An isoleucine on a helix, flanked by an aspartate and a tyrosine, marks this site on Cmr5, a bacterial protein associated with the CRISPR type III-B/RAMP module. The binder is a nanobody, numbered sequentially along its chain. All structures here are computer models, and every effect on binding is predicted from them, not measured.

The target sequence is MNENNLEYTLNKLGFDIANSSQKDKEILRFIDKALGVLSNDGVYAYYVFCLSKNDGKYSNIFINKPIKTLKPFFQSEYSDKAEEFFQELSKDIYELLFFKESLEKALIYARYHAKAMGE

The starting nanobody is QLQLVESGGGLVQAGGSLRLSCTASGSTYSMGWFRQGPGKEREFVAYINESRGRIYYADSVKGRFTISRDNAKNTLYLQMNSLKSEDTAVYYCAAIPESVLPSLVWGKGTRVTVSS

Folding the sequences together gives this model.
């Protein structure tokens, strides 16, 4: 496993999420709320939160892009369809925790990138 | 709520063996072992995903540890051979229950001490 590629990938994902916030400042608050749900309530709760909040307005940024970005680092094959992805991921301890921790890092990077951009 | 009960920890000399057990109170999608050594963060050891028929080991234990499961008893085992002092840790069973809202459940842990 190439750990340097993962850290680069997570930082870039965070940058891309933050870059989206330059045209929609609600994304800044969404980052913080989504990270809180992920950390406190887990991956499936994060998925439901992102689908339901603001009528799923940010689902491409907070659901679809993370799935596409992280799939190459998994040992299992997963669907690109978000519902199927999260249903199957939720059954696998290792890949669930890997996804959770990776996504937390990316969202932390997104928060820092967004803060740097608004200053 | 799924309950996990671990056993089998103890004091053992380097080079020795121990077998850990974890009994789940109900059906699970996957079960695994993690450990936390003194002053370290909790780390992955091994897990089984039965629906996908997969078994994975951390590199540090590959070839020395064997994970297995008795489905009739909902019991997960970790056979630990060729133990080293660096294997000293509290070993935690973890599981994802077969439920509508799957969530990671942790056991209380069982202590393994490997003396030189």
């Amino acid at each position: 496993m190439n750990e340097n590629n993962l850290e680069y990938t997570l930082n870039k994902l965070g940058f891309d999420i933050a870059n989206s916030s330059q045209k929609d400042k609600e994304i800044l608050r969404f980052i913080d709320k989504a990270l809180g749900v992920l950390s406190n309530d887990g991956v499936y709760a994060y998925y439901v939160f992102c689908l339901s909040k603001n009528d799923g307005k940010y689902s491409n940024i907070f659901i679809n892009k993370p799935i596409k970005t992280l799939k190459p680092f998994f040992q299992s094959e997963y669907s690109d369809k978000a519902e199927e992805f999260f249903q199957e991921l939720s059954k696998d301890i290792y890949e669930l925790l890997f996804f959770k921790e990776s996504l937390e890092k990316a969202l932390i990077y997104a928060r820092y990138h967004a803060k740097a951009m608004g200053e | 709520q799924l309950q996990l009960v671990e056993s089998g920890g103890g004091l053992v000399q380097a080079g020795g063996s121990l077998r850990l057990s974890c009994t789940a109170s109900g059906s699970t999608y996957s079960m695994g072992w993690f450990r936390q050594g003194p002053g370290k963060e909790r780390e992955f050891v091994a897990y089984i995903n039965e629906s996908r028929g997969r078994i994975y080991y951390a590199d540090s234990v590959k070839g020395r540890f064997t994970i297995s499961r008795d489905n009739a008893k909902n019991t997960l085992y970790l056979q630990m051979n060729s133990l080293k002092s660096e294997d000293t840790a509290v070993y935690y069973c973890a599981a994802i229950p077969e439920s509508v809202l799957p969530s990671l459940v942790w056991g209380k842990g069982t202590r393994v001490t490997v003396s030189s």

In this first incumbent, binder S30, F34, I96 and L104 surround target I93. Binder Y47 and N49 hydrogen-bond to target D92, and binder R52 forms a salt bridge with target E88.

What happens when Y29Q and A95W are made together? Predicted affinity is lower. In the incumbent, binder Y29 rests against target K91, and binder A95 only grazes target I93. The candidate cannot be placed reliably on the target, so its contacts cannot tell us whether the lost ring or the added bulk is responsible.

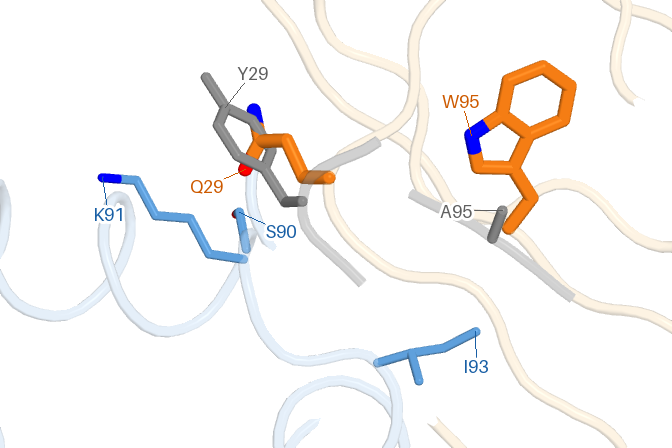
Y29Q and A95W are shown near target S90, K91 and I93, with old side chains gray, new ones orange and target residues blue. Dashes in these pictures mark polar contacts in a single prediction; the text follows the consensus of the predictions, so the two can differ.

How does N49E fare? It is expected to hurt. Binder N49 hydrogen-bonds to target D92, while the glutamate candidate has no dependable pose. A longer, negatively charged side chain would plausibly be repelled by that aspartate.

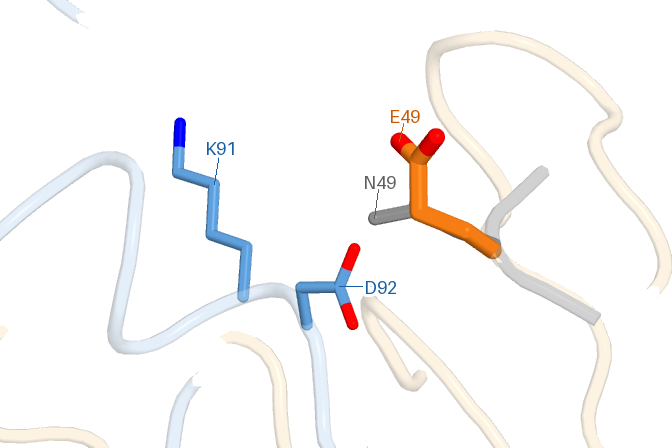
N49E is shown beside target K91 and D92.

What about Y29R with R54V? The modelled interaction gets weaker. The pair replaces the ring lying on target K91 with a positive charge and removes the arginine that hydrogen-bonds to target S76. Either could be costly, but no trustworthy pose emerges. The starting design remains the incumbent.

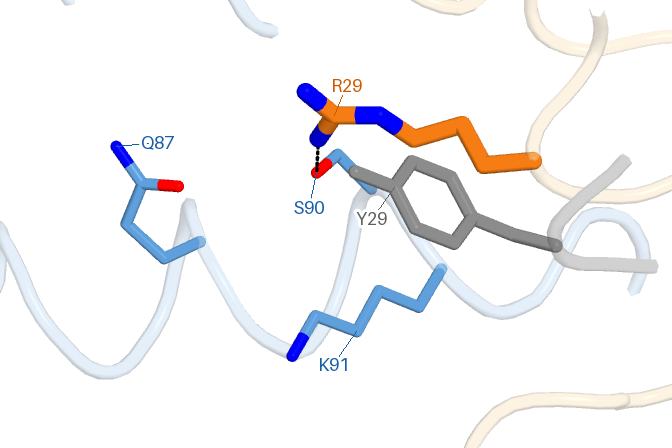
Y29R is shown with target Q87, S90 and K91.

What follows from M31S and L104I? Predicted affinity is far higher, and this candidate becomes the incumbent. Binder I104 keeps the leucine's contacts with target I93 and L97 and also reaches target L96. Binder M31 only brushes target I93, and its replacement has no consistent contact. Elsewhere, binder Y47 gains packing on target I93 and binder R52 bonds to the backbone of target E77, while binder S30 and I96 lose some packing. A closer fit to the hydrophobic patch is a reasonable inference, though neither mutation can be credited alone.

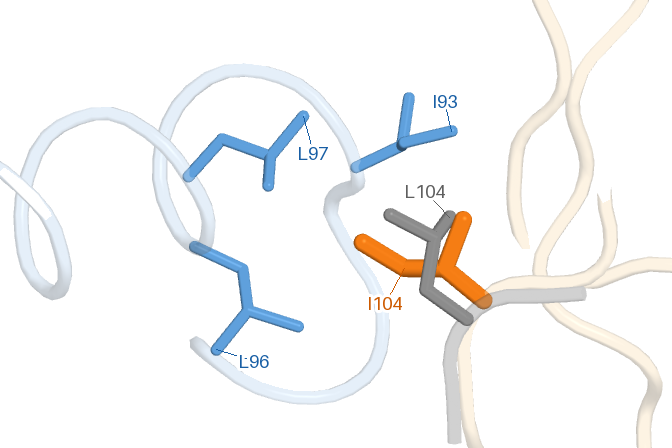
L104I is shown with target I93, L96 and L97.

How do P102G and S103Y change the picture? The predicted effect is positive, and both are carried forward. Where binder P102 lies against target S90, glycine makes a backbone-to-backbone hydrogen bond with it. Neighbouring binder L101 gains contact with target Q87, S90 and K91. Binder position 103 has no stable contact before or after. Glycine may let the loop settle closer to the helix, although a contribution from the tyrosine cannot be excluded.

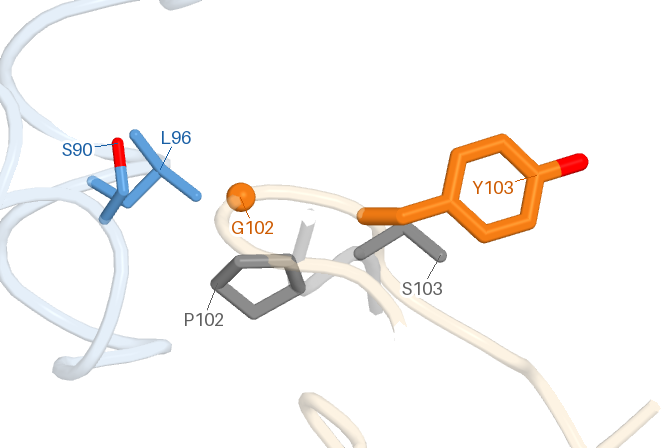
P102G and S103Y are shown near target S90 and L96.

What does Y47F, the removal of a hydroxyl, do? It weakens the modelled interaction. The ring still touches target I93 and Y94 but loses both its hydrogen bond and its packing with target D92. Binder Y56 picks up those contacts, apparently without making up the difference, and binder R54 loses a salt bridge to target E95. The position seems to suit a ring with a polar tip.

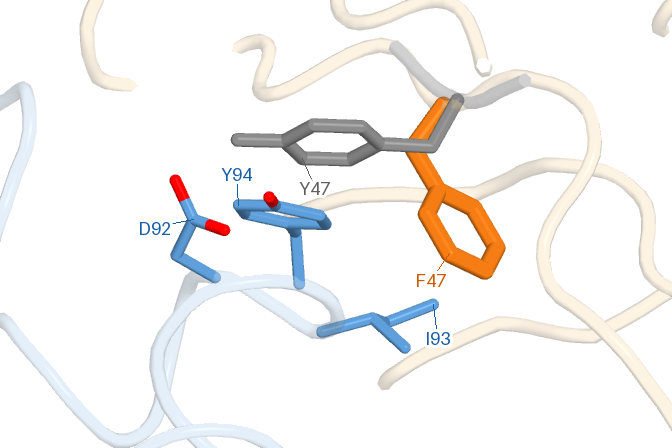
Y47F is shown against target D92, I93 and Y94.

How does a candidate with S30T and Y56L compare? Its predicted affinity is lower. Binder S30 hydrogen-bonds to the backbone of target K91 and I93, whereas threonine merely presses against that stretch. Binder position 56 touches target Y94 with either side chain. Threonine's extra methyl may keep its hydroxyl from lining up, but the two mutations are not separated here.

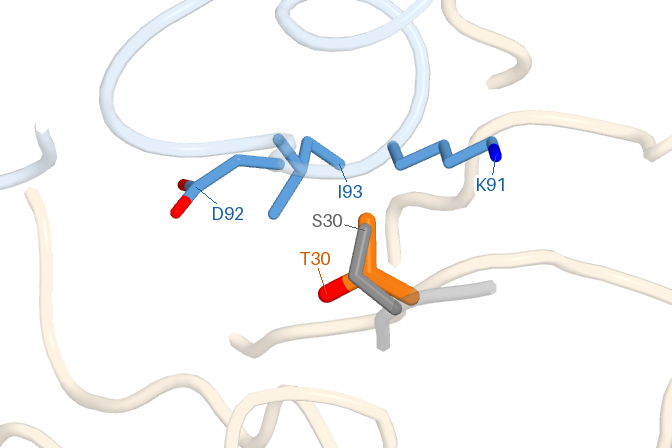
S30T is shown beside target K91, D92 and I93.

What is the result of S30R with A94Y? The modelled interaction gets much weaker. In the incumbent, binder S30 sits against the target backbone and binder A94 just reaches target I93. The candidate has no reliable placement, so crowding by the much larger side chains is only a likely explanation.

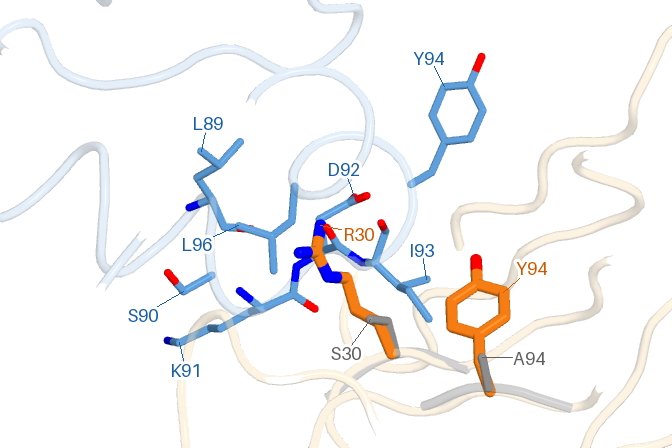
S30R and A94Y are laid onto the earlier design's pose, near target K91, D92, I93 and Y94.

Does G102A make a difference? Yes, it is expected to hurt. Alanine touches target S90 but lacks glycine's backbone hydrogen bond, and binder L101 loses contact with target Q87. Proline also lacks that bond, which suggests that even a small side chain obstructs the close approach or backbone shape it requires.

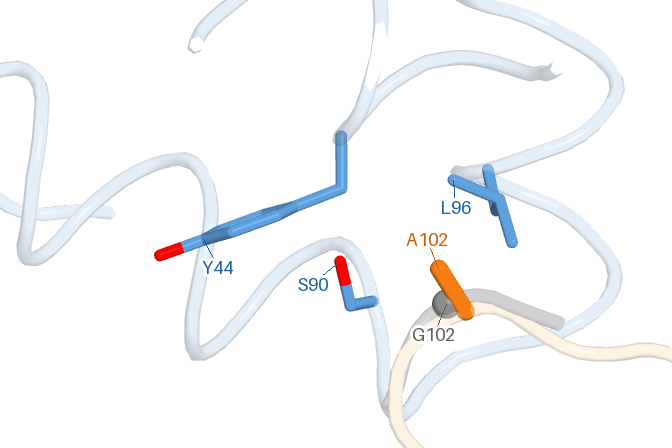
G102A is shown with target Y44, S90 and L96.

What does S30I do on its own? The predicted effect is strongly negative. Isoleucine lies against target K91, D92 and I93, but serine's hydrogen bonds to the backbone are gone. Binder R52 and R54 also lose their salt bridges to target E88 and E95, although binder R42 gains one with target E101. Hydrophobic bulk appears to be a poor substitute for a small hydroxyl group here, and may shift the whole interface.

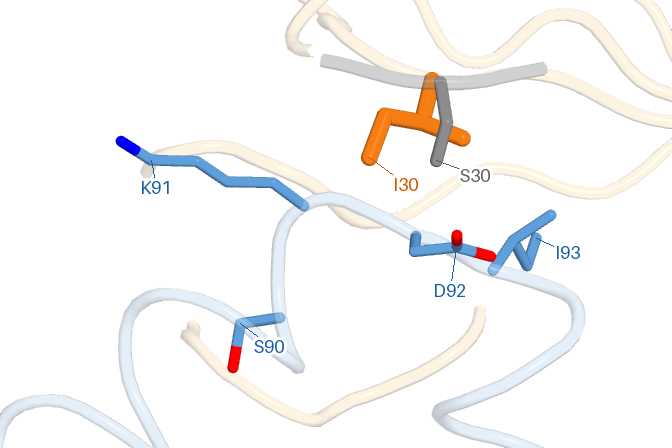
S30I is shown alongside target S90, K91, D92 and I93.

Where do R52N and Y56I lead? Predicted affinity is far lower. Binder R52 touches target S76, hydrogen-bonds to the backbone of target E77 and pairs with target E88, while asparagine holds no lasting contact. Binder position 56 leaves target Y94 and only skims target Q75. Losing arginine's reach and charge probably matters, though the lost ring may share the blame.

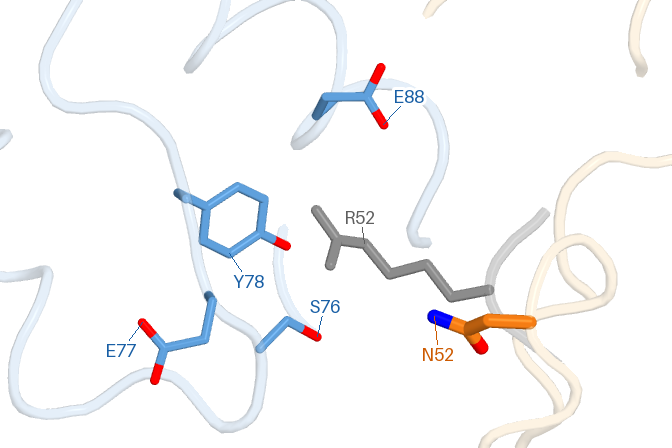
R52N is shown with target S76, E77, Y78 and E88.

How does I104T turn out? The modelled interaction gets weaker. Threonine keeps contact with target I93 and L97 but no longer reaches target L96, and binder R54 loses its salt bridge to target E95. Leucine misses target L96 too, supporting the idea that isoleucine's shape, as well as its nonpolar character, suits this patch.

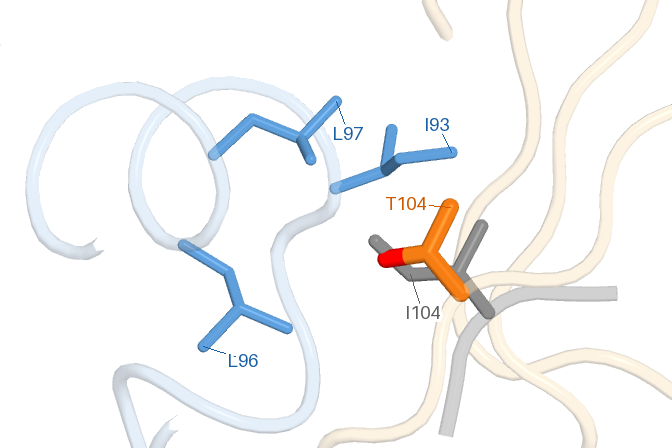
I104T is shown against target I93, L96 and L97.

What comes of N49I? It is expected to hurt a great deal. The hydrogen bond to target D92 gives way to simple packing, and binder R52 loses its contacts with target S76 and E77. Covering a carboxylate with a nonpolar group is usually costly. Together with N49E, this suggests that the position needs a hydrogen-bond donor.

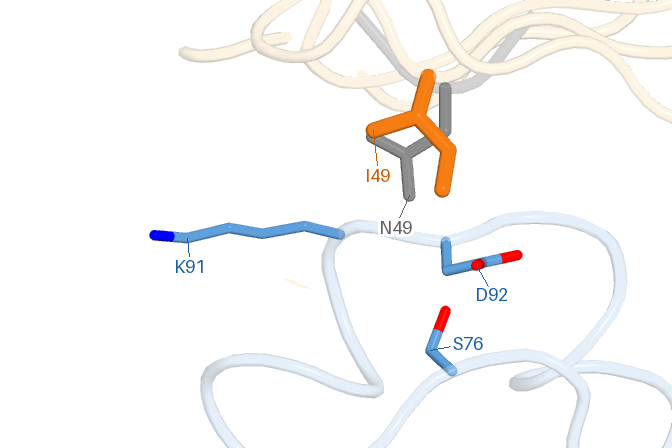
N49I is shown near target S76, K91 and D92.

What if S30Y is paired with Y56V? Predicted affinity falls sharply. The mutations remove the serine that bonds to the target backbone and the ring that rests on target Y94. No credible pose is available to explain the result, but it agrees with the other candidates that enlarge binder position 30.

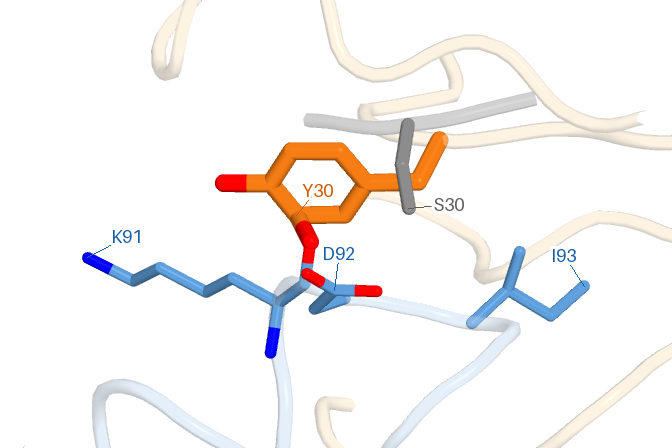
S30Y is shown with target K91, D92 and I93.

How do Y47K and L101D perform? Their predicted effect is strongly negative. Binder K47 still touches target D92, I93 and Y94, and even forms a salt bridge with the aspartate. Binder D101 touches target Y44 but gives up leucine's packing on target Q87, S90 and K91. Binder S30 and R52 also lose hydrogen bonds to the target backbone. The cost of stripping water from the new charges may outweigh the salt bridge, though neither mutation is tested alone.

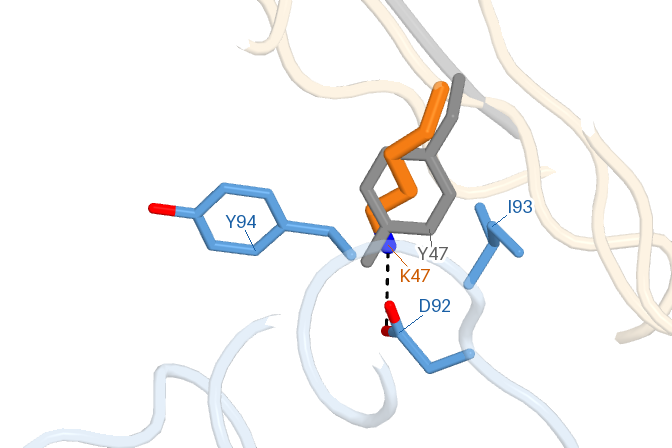
Y47K is shown beside target D92, I93 and Y94.

What is the effect of I96T? It is expected to help, and the candidate becomes the incumbent. Binder I96 touches target K91, D92 and I93, whereas threonine keeps only the last. Binder R42 gains a salt bridge to target E101. Binder R52 trades its hydrogen bond with target E77 for one with target S76, and binder S30 gains packing on target D92 while losing its bond to target K91. The smaller side chain may let the interface resettle, but these mixed changes do not clearly explain the gain.

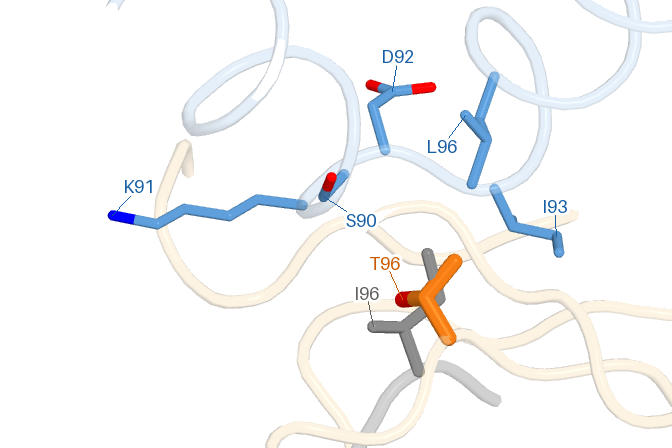
I96T is shown among target S90, K91, D92, I93 and L96.

How does S51Y with L101V compare? Predicted affinity is lower. Binder S51 hardly reaches target K91, while tyrosine both lies against it and hydrogen-bonds to it. Binder V101 keeps leucine's contact with target Y44 but exchanges target S90 for Q87. The contacts offer no clear reason for the decline, and the incumbent stands.

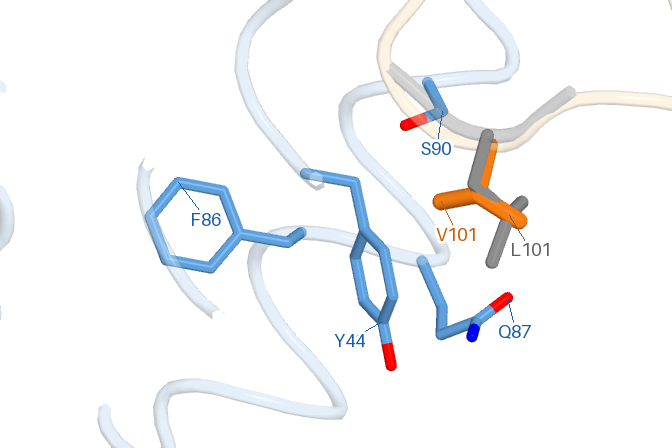
L101V is shown with target Y44, F86, Q87 and S90.

The best design overall carries M31S, I96T, P102G, S103Y and L104I. Its predicted affinity is far higher than that of the start, and its interface is modelled with confidence.

Its sequence is QLQLVESGGGLVQAGGSLRLSCTASGSTYSSGWFRQGPGKEREFVAYINESRGRIYYADSVKGRFTISRDNAKNTLYLQMNSLKSEDTAVYYCAATPESVLGYIVWGKGTRVTVSS

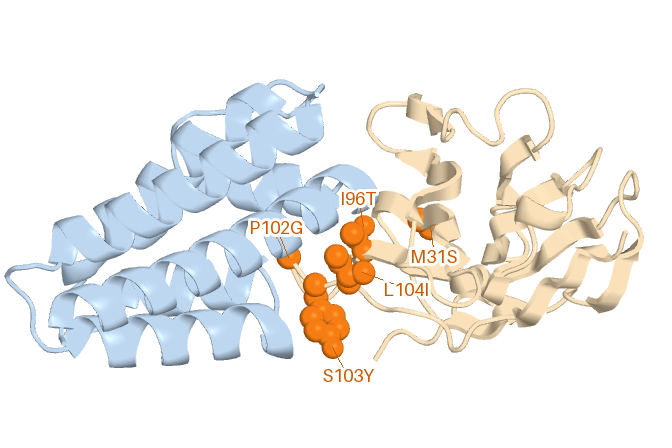
The whole final complex is shown with the target pale blue, the binder pale orange and the side chains that differ from the start as orange spheres.

The predictions favor a binder that covers the hydrophobic patch of target I93, L96 and L97 while satisfying the polar groups beside it. Isoleucine suits binder position 104, with binder F34 and W106 also lying on the patch. Target D92 is best served by neutral hydrogen-bond donors, tyrosine at binder position 47 and asparagine at 49. Where the binder meets the target backbone, the models prefer small residues, serine at 30 and glycine at 102, and they favor threonine over isoleucine at binder position 96. Paired mutations give more tentative support for arginine at binder position 52, within reach of target E88, and for leucine at 101.

The predictions argue against bulk at binder position 30, a side chain at 102, an acidic or nonpolar residue at 49, loss of the hydroxyl at 47 and a small polar residue at 104. An added salt bridge or hydrogen bond is not enough to ensure higher predicted affinity when the contacts around it also change.